Interviewer: We start with an antibody Fv against a DUF3791 domain-containing protein.

Target: MSERQISIADMQCWIFRMAQTKWKMSPKECAELFKKYDILGFIDECYELLHVSSYACALEDVEEILKANGVNVCKS

Starting design: VH: EVQLQQSGPELVKPGASVKISCKTSGYNYLNRFMYWVKQSLGKSLEWIGGNLLYRGEATYKQFFKGKATLTVDKSSSTAYMELRSLTSEDSAVYYCARTSKGTSKSFLFWGQGTSVTVSS VL: DIVMTQSQKFMSTSVGDRVSVTCKSSQNVDDVLAWYQQKPGQSPKALIYSASNRFSGVPDHFTGSGSGTDFTLTISNVQSADLAEYFCQQSYSLPYTFGGGTKLEIK

The predicted pose of the binder on its target:
Amino acid sequence: MSERQISIADMQCWIFRMAQTKWKMSPKECAELFKKYDILGFIDECYELLHVSSYACALEDVEEILKANGVNVCKS
Amino acid sequence: EVQLQQSGPELVKPGASVKISCKTSGYNYLNRFMYWVKQSLGKSLEWIGGNLLYRGEATYKQFFKGKATLTVDKSSSTAYMELRSLTSEDSAVYYCARTSKGTSKSFLFWGQGTSVTVSS
Amino acid sequence: DIVMTQSQKFMSTSVGDRVSVTCKSSQNVDDVLAWYQQKPGQSPKALIYSASNRFSGVPDHFTGSGSGTDFTLTISNVQSADLAEYFCQQSYSLPYTFGGGTKLEIK
């Protein structure tokens, strides 16, 4: 893997783990949600814009995407 | 199915500006980029840049910084590219394009193209 | 910027032939390479993503292969409808770049 691909994968992994923790989801539930809305693809496509801010800000972008699709992950 | 509809042809004078629109219909996927591509007559395709439709943030190929400005109107699902200080070198067909889910940044959806002709 | 080179500007072929369009990148792009078909007066049409995967609805006589820096689009049993210009494109790193194109003509 290239340095760029390693960096993208690193961000994808960190955002996934941060999401699990913040949303209190099992790895399976979170993975299914990320797959349904192509969150890993979003991070990959937008990496150059996302990584210049904190990963907490990037997670907020993910939450806004989910909210725009009718998914509220911060509550039951 | 996603369809991209671009504004019509432009015939303009050197030094002028033009603003090309690209409206998405069908599936509305606002969390992705709208990309823009230039094709001069008889030549290859050149990636200009893209903007994130959700937030309107843009990235540009270095050459096009200062030439192109990419914006978005989320309420109408319309992306715009403004080209400024036009010269004959800007004469081309300009395409908007988008990726599909799961296809690794490959452009599945293309607009019909907007011809811009810069003549004195 | 990553330069994508299609060394063959023109290729002549006959219906029923097998033809290979080549594309070289100036740097490693892994398999993050797409192929497009463009007929006169039309927008490009996506054929291949990730070097070897056909988009839905693309005929199976289009085959993509390669990785790293050397890529090939193979068109087996060429049909008159395949007469077009073909472009490769890397989306491995910004700015994304296209090859110069290969025009496929009937001899």

How does the antibody sit?

Designer: These structures and binding effects are predictions, not measurements, and may be mistaken. HC and LC mark the antibody's heavy and light chains, each numbered sequentially; residues without a chain label are the target's.

HC R32, HC Y35, HC R55 and HC K105 meet acidic groups on a largely helical surface. HC F33 and HC L52 cover a hydrophobic patch formed by F42, C46 and L49, while the LC reaches the target's N-terminus and E48.

Interviewer: What happens with HC F33K in CDR-H1 plus HC K101Y in CDR-H3?

Designer: This candidate is predicted to bind worse. HC F33 originally rests against E45, C46 and L49, while HC K101 touches D38 and hydrogen-bonds to the K36 backbone. The candidate cannot be placed reliably, and neither mutation can be blamed alone.

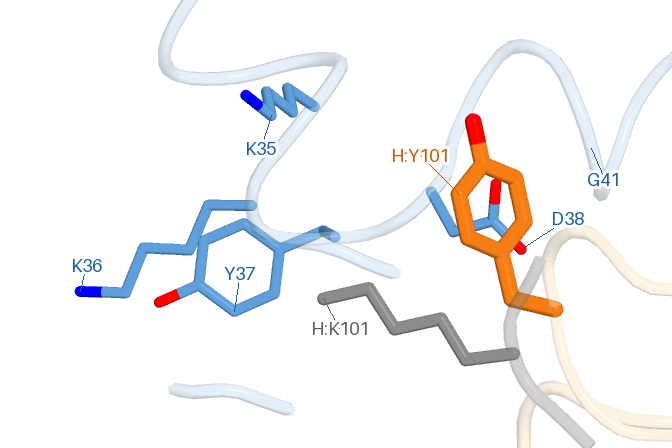
HC K101Y is overlaid on the earlier pose near target K36 and D38, with the old side chain gray, the new orange and target residues blue. Dashes in these pictures mark polar contacts in a single prediction; the discussion ignores those that don't recur across predictions.

Interviewer: And HC N31I in CDR-H1 with LC S93N in CDR-L3?

Designer: The pair is predicted to be neutral and is not kept. HC N31 lies against I65, whereas isoleucine only grazes F42 and I65. LC N93 brushes S2 and R4, where serine has no lasting contact.

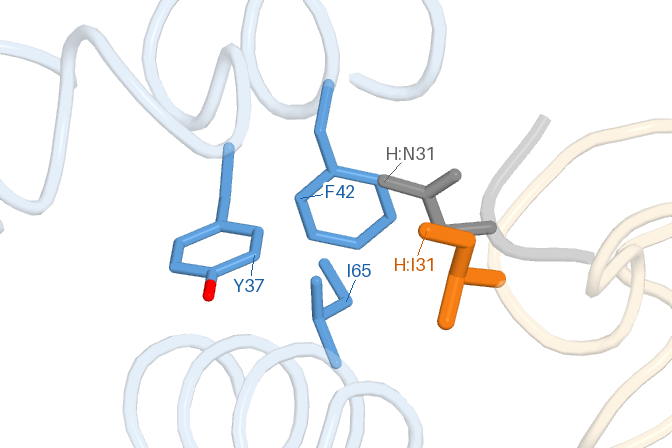
HC N31I is shown with target Y37, F42 and I65.

Interviewer: What about HC F33M?

Designer: It is predicted to be beneficial and joins the parent sequence, the best design so far. Methionine touches E45, C46 and L49, just as phenylalanine does. Its flexible chain may fit better, but the contacts alone don't explain the gain.

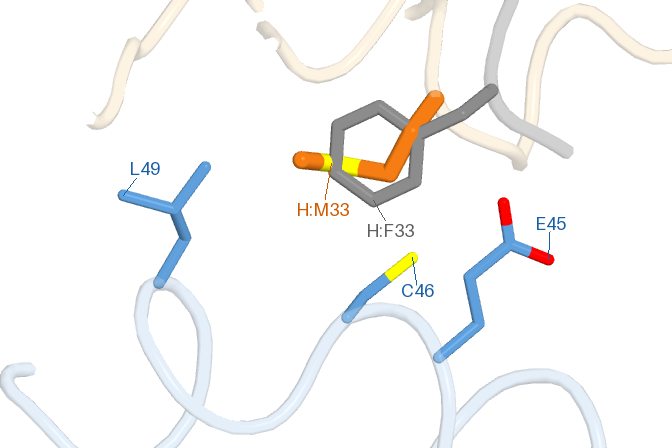
HC F33M is shown with target E45, C46 and L49.

Interviewer: How does HC Y35R, in CDR-H1, fare?

Designer: The predicted effect is negative. Tyrosine both presses against E45 and hydrogen-bonds to it, while arginine offers a salt bridge. Charge pairing apparently cannot replace the ring's fit.

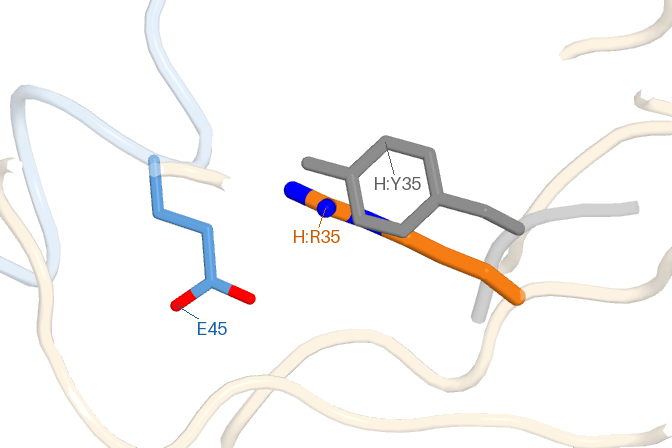
HC Y35R appears beside target E45.

Interviewer: And HC Y35D together with HC K105L in CDR-H3?

Designer: They are predicted to be strongly deleterious. No dependable pose emerges, so the reasons are inferred: aspartate could repel E45, and leucine cannot preserve lysine's salt bridge to D44.

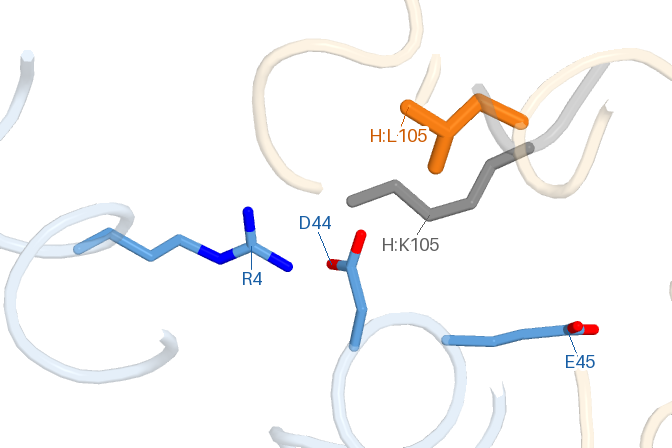
HC K105L is overlaid on the earlier pose near target R4, D44 and E45.

Interviewer: What does HC T59L do in CDR-H2?

Designer: Its predicted effect is neutral, so the parent sequence stands. Threonine skims L49, while leucine settles against E48 and L49. However, LC Y92 loses its backbone hydrogen bond to R4, possibly cancelling any gain.

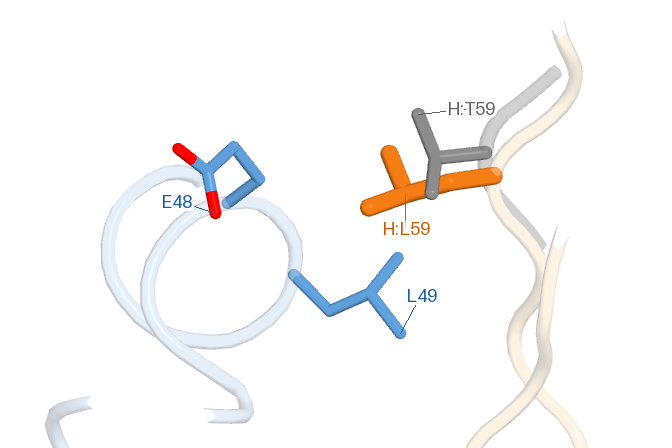
HC T59L is shown with target E48 and L49.

Interviewer: And HC R55F in the same loop?

Designer: It is predicted to diminish binding. The D61 salt bridge gives way to packing against D61, E64 and I65. The antibody also shifts, and HC E57 ends up near D61, where their negative charges may repel.

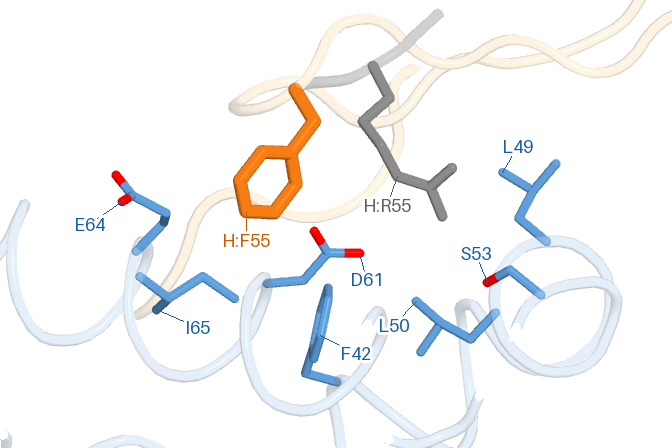
HC R55F appears among target residues including D61, E64 and I65.

Interviewer: What about HC Y35S with HC E57Y in CDR-H2?

Designer: The combination is predicted to be harmful. Serine loses tyrosine's hold on E45, and nearby packing against F42 and C46 thins. HC Y57 touches L49, as glutamate does. That makes the serine the likelier cause, though it isn't isolated.

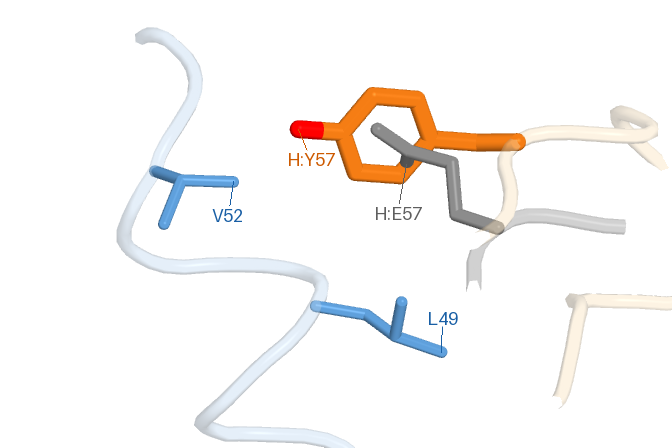
HC E57Y is shown with target L49 and V52.

Interviewer: And HC E57L alone?

Designer: It is predicted to be harmless but no help, and is not kept. Leucine makes lighter contact with L49 than glutamate does, so extra hydrophobicity here seems to buy nothing.

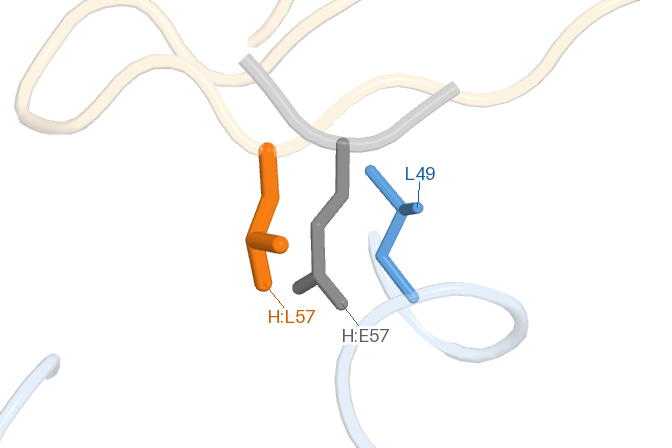
HC E57L appears beside target L49.

Interviewer: How about HC Y35I?

Designer: This candidate is predicted to bind far worse. The hydrogen bond and packing with E45 disappear, HC M33 also slips off E45, and HC E57 leaves L49. Isoleucine is shorter and has no hydroxyl, which suggests tyrosine's reach helps seat its neighbours too.

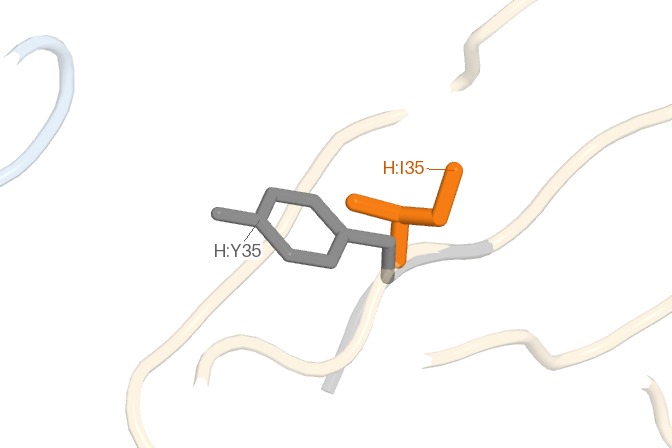
HC Y35I is shown with the old binder overlaid on the new pose and no target residue close enough to draw.

Interviewer: What does LC L94K do in CDR-L3?

Designer: It is predicted to be deleterious. Lysine keeps leucine's contact with E48 and adds a salt bridge, while HC K105 comes off E45. The new charge pair may not repay the cost of shedding water.

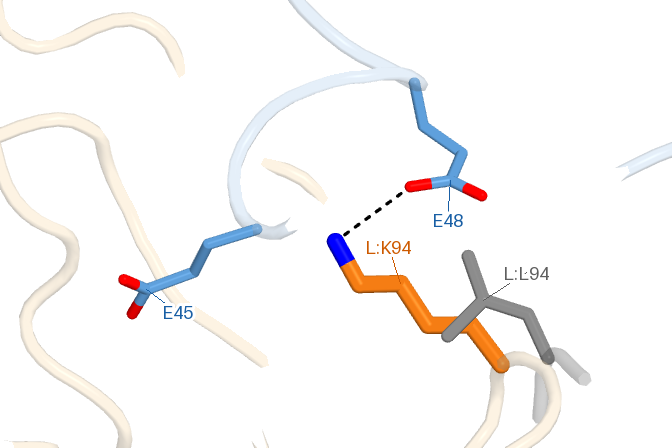
LC L94K is shown with target E45 and E48.

Interviewer: And LC L94F?

Designer: It is predicted to boost binding and joins HC F33M in the parent sequence. Phenylalanine still lies against E48, and a backbone hydrogen bond to that residue appears. Elsewhere, HC M33 trades its E45 packing for a backbone hydrogen bond, and LC D30 bonds to S2. The broad ring may seat the loop better.

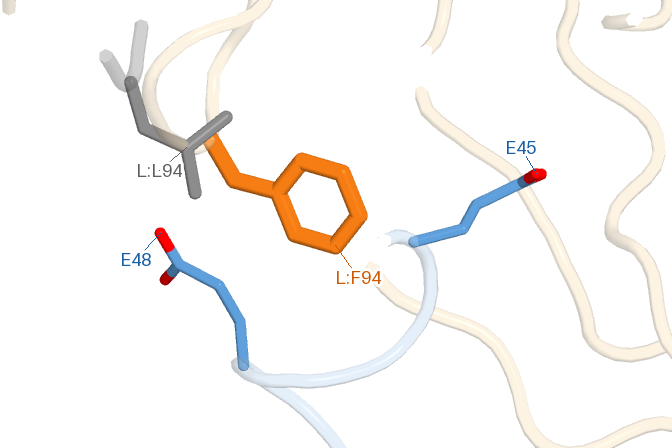
LC L94F is shown with target E45 and E48.

Interviewer: What about LC Y92F with LC F94L, both in that loop?

Designer: The predicted effect is negative. Without its hydroxyl, LC F92 touches S2 but no longer hydrogen-bonds to it, and LC L94 lacks the backbone bond to E48. Since this undoes a helpful mutation, the effect of LC Y92F itself is unclear.

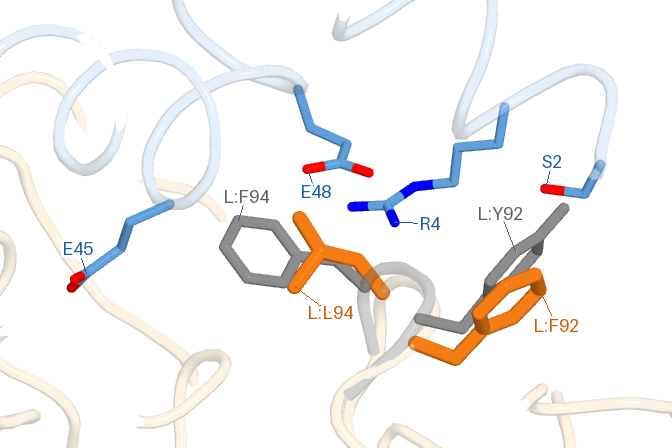
LC Y92F and LC F94L appear with target S2, R4, E45 and E48.

Interviewer: And LC S93D, between those positions?

Designer: It is predicted to be harmful. Aspartate retains serine's contact with R4 and forms a salt bridge there, but it also sits near E48. Repulsion, along with hydrogen bonds lost elsewhere, may outweigh the attraction.

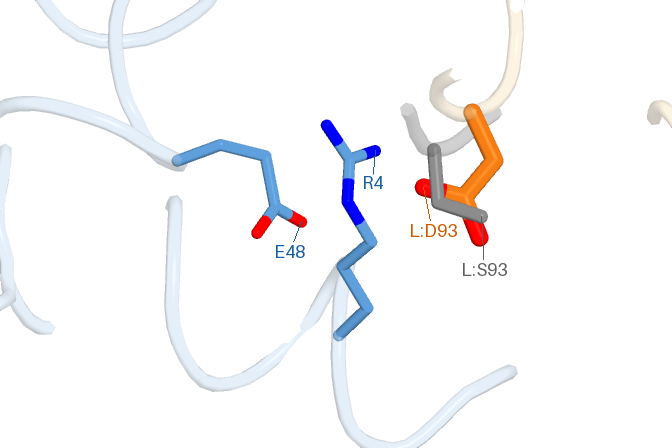
LC S93D is shown with target R4 and E48.

Interviewer: How do HC N31V and LC Y92R fare together?

Designer: They are predicted to diminish binding. In the parent sequence, HC N31 hydrogen-bonds to the Y37 backbone and touches F42 and I65; valine keeps only I65. LC R92 retains the backbone bond to R4 but loses tyrosine's R4 packing and S2 hydrogen bond. Either mutation could be responsible.

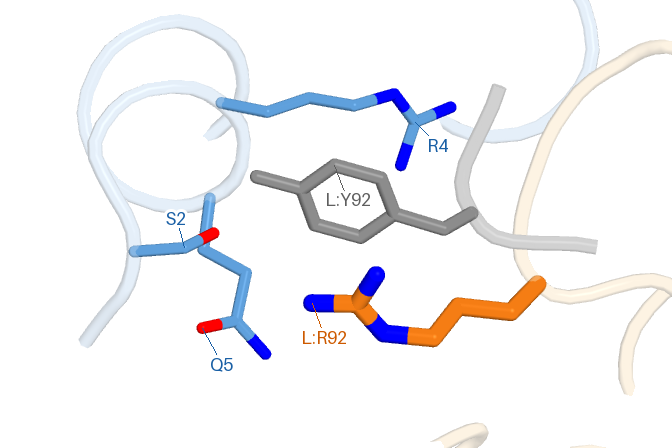
LC Y92R appears with target S2, R4 and Q5.

Interviewer: What about LC F94N?

Designer: This candidate is predicted to bind worse. Asparagine still touches E48, but the backbone hydrogen bond goes, and LC D30 loses contacts with S2 and Q5. Like leucine and lysine, it seems a poorer fit than the aromatic ring.

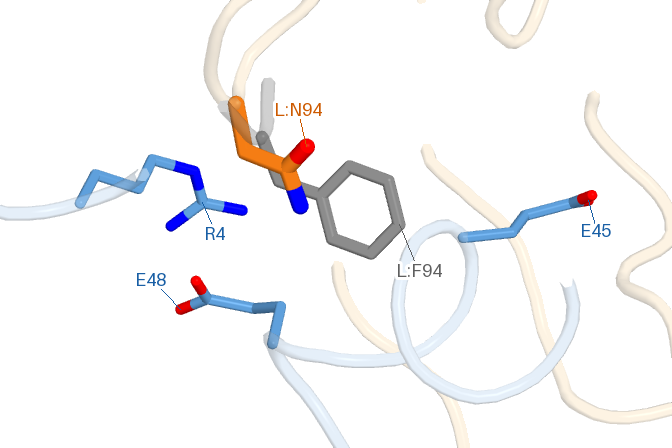
LC F94N is shown with target R4, E45 and E48.

Interviewer: And HC R55G?

Designer: It is predicted to be deleterious. Glycine gives up the D61 salt bridge and makes no stable contact. Since phenylalanine also fares poorly here, the positive charge probably matters more than bulk alone.

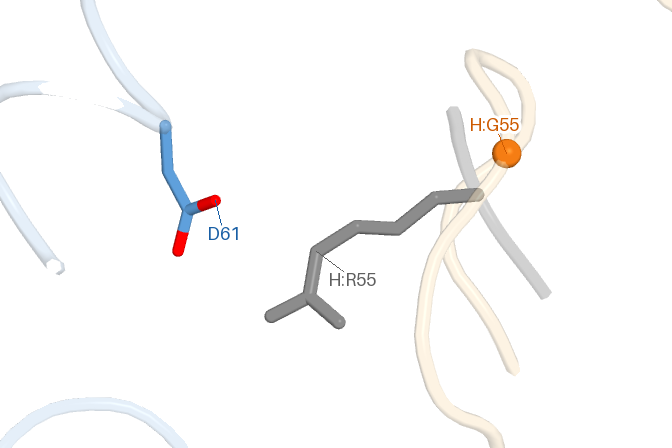
HC R55G appears with target D61.

Interviewer: What happens with HC Y54I in CDR-H2 plus HC K105R?

Designer: The pair is predicted to boost binding greatly, and both enter the parent sequence. Where tyrosine touches only E64, HC I54 nestles against F42, D61, E64 and I65. HC R105 keeps the D44 salt bridge and E45 contact, although it lies near the positive R4. HC Y27 also gains a hydrogen bond to N69. A better hydrophobic fit for isoleucine is plausible, but the credit cannot be divided between the mutations.

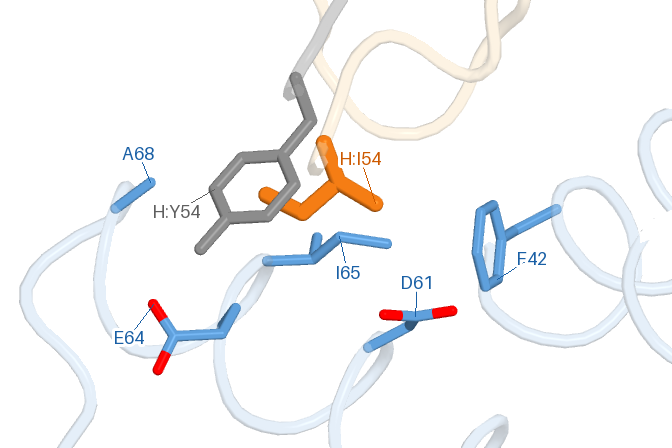
HC Y54I is shown with target F42, D61, E64, I65 and A68.

Interviewer: Which design comes out best overall?

Designer: The one carrying HC F33M, HC Y54I, HC K105R and LC L94F. It is predicted to bind far better than the start, with a confidently modelled interface.

Final design: VH: EVQLQQSGPELVKPGASVKISCKTSGYNYLNRMMYWVKQSLGKSLEWIGGNLLIRGEATYKQFFKGKATLTVDKSSSTAYMELRSLTSEDSAVYYCARTSKGTSRSFLFWGQGTSVTVSS VL: DIVMTQSQKFMSTSVGDRVSVTCKSSQNVDDVLAWYQQKPGQSPKALIYSASNRFSGVPDHFTGSGSGTDFTLTISNVQSADLAEYFCQQSYSFPYTFGGGTKLEIK

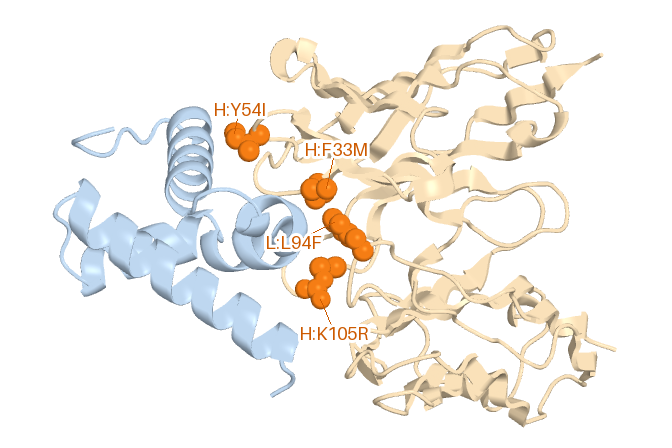
The whole final complex shows the target in pale blue, the binder in pale orange and side chains that differ from the start as orange spheres.

Interviewer: So what does this target want from a binder?

Designer: The predictions favor tyrosine at HC 35 against E45, arginine at HC 55 against D61, flexible methionine at HC 33 over C46 and L49, and phenylalanine at LC 94 against E48. As a pair, they favor isoleucine at HC 54 near F42 and I65 with arginine at HC 105 facing D44. HC N31, HC R32 and LC Y92 supply further polar contacts, though their individual worth is untested.

They argue against replacing HC Y35 or HC R55, and against aspartate at LC 93 or lysine at LC 94, even though both form salt bridges. Leucine at HC 57 or HC 59 brings no predicted gain. Acidic as this surface is, the predictions favor preserving the existing charge pairs and refining the fit around them.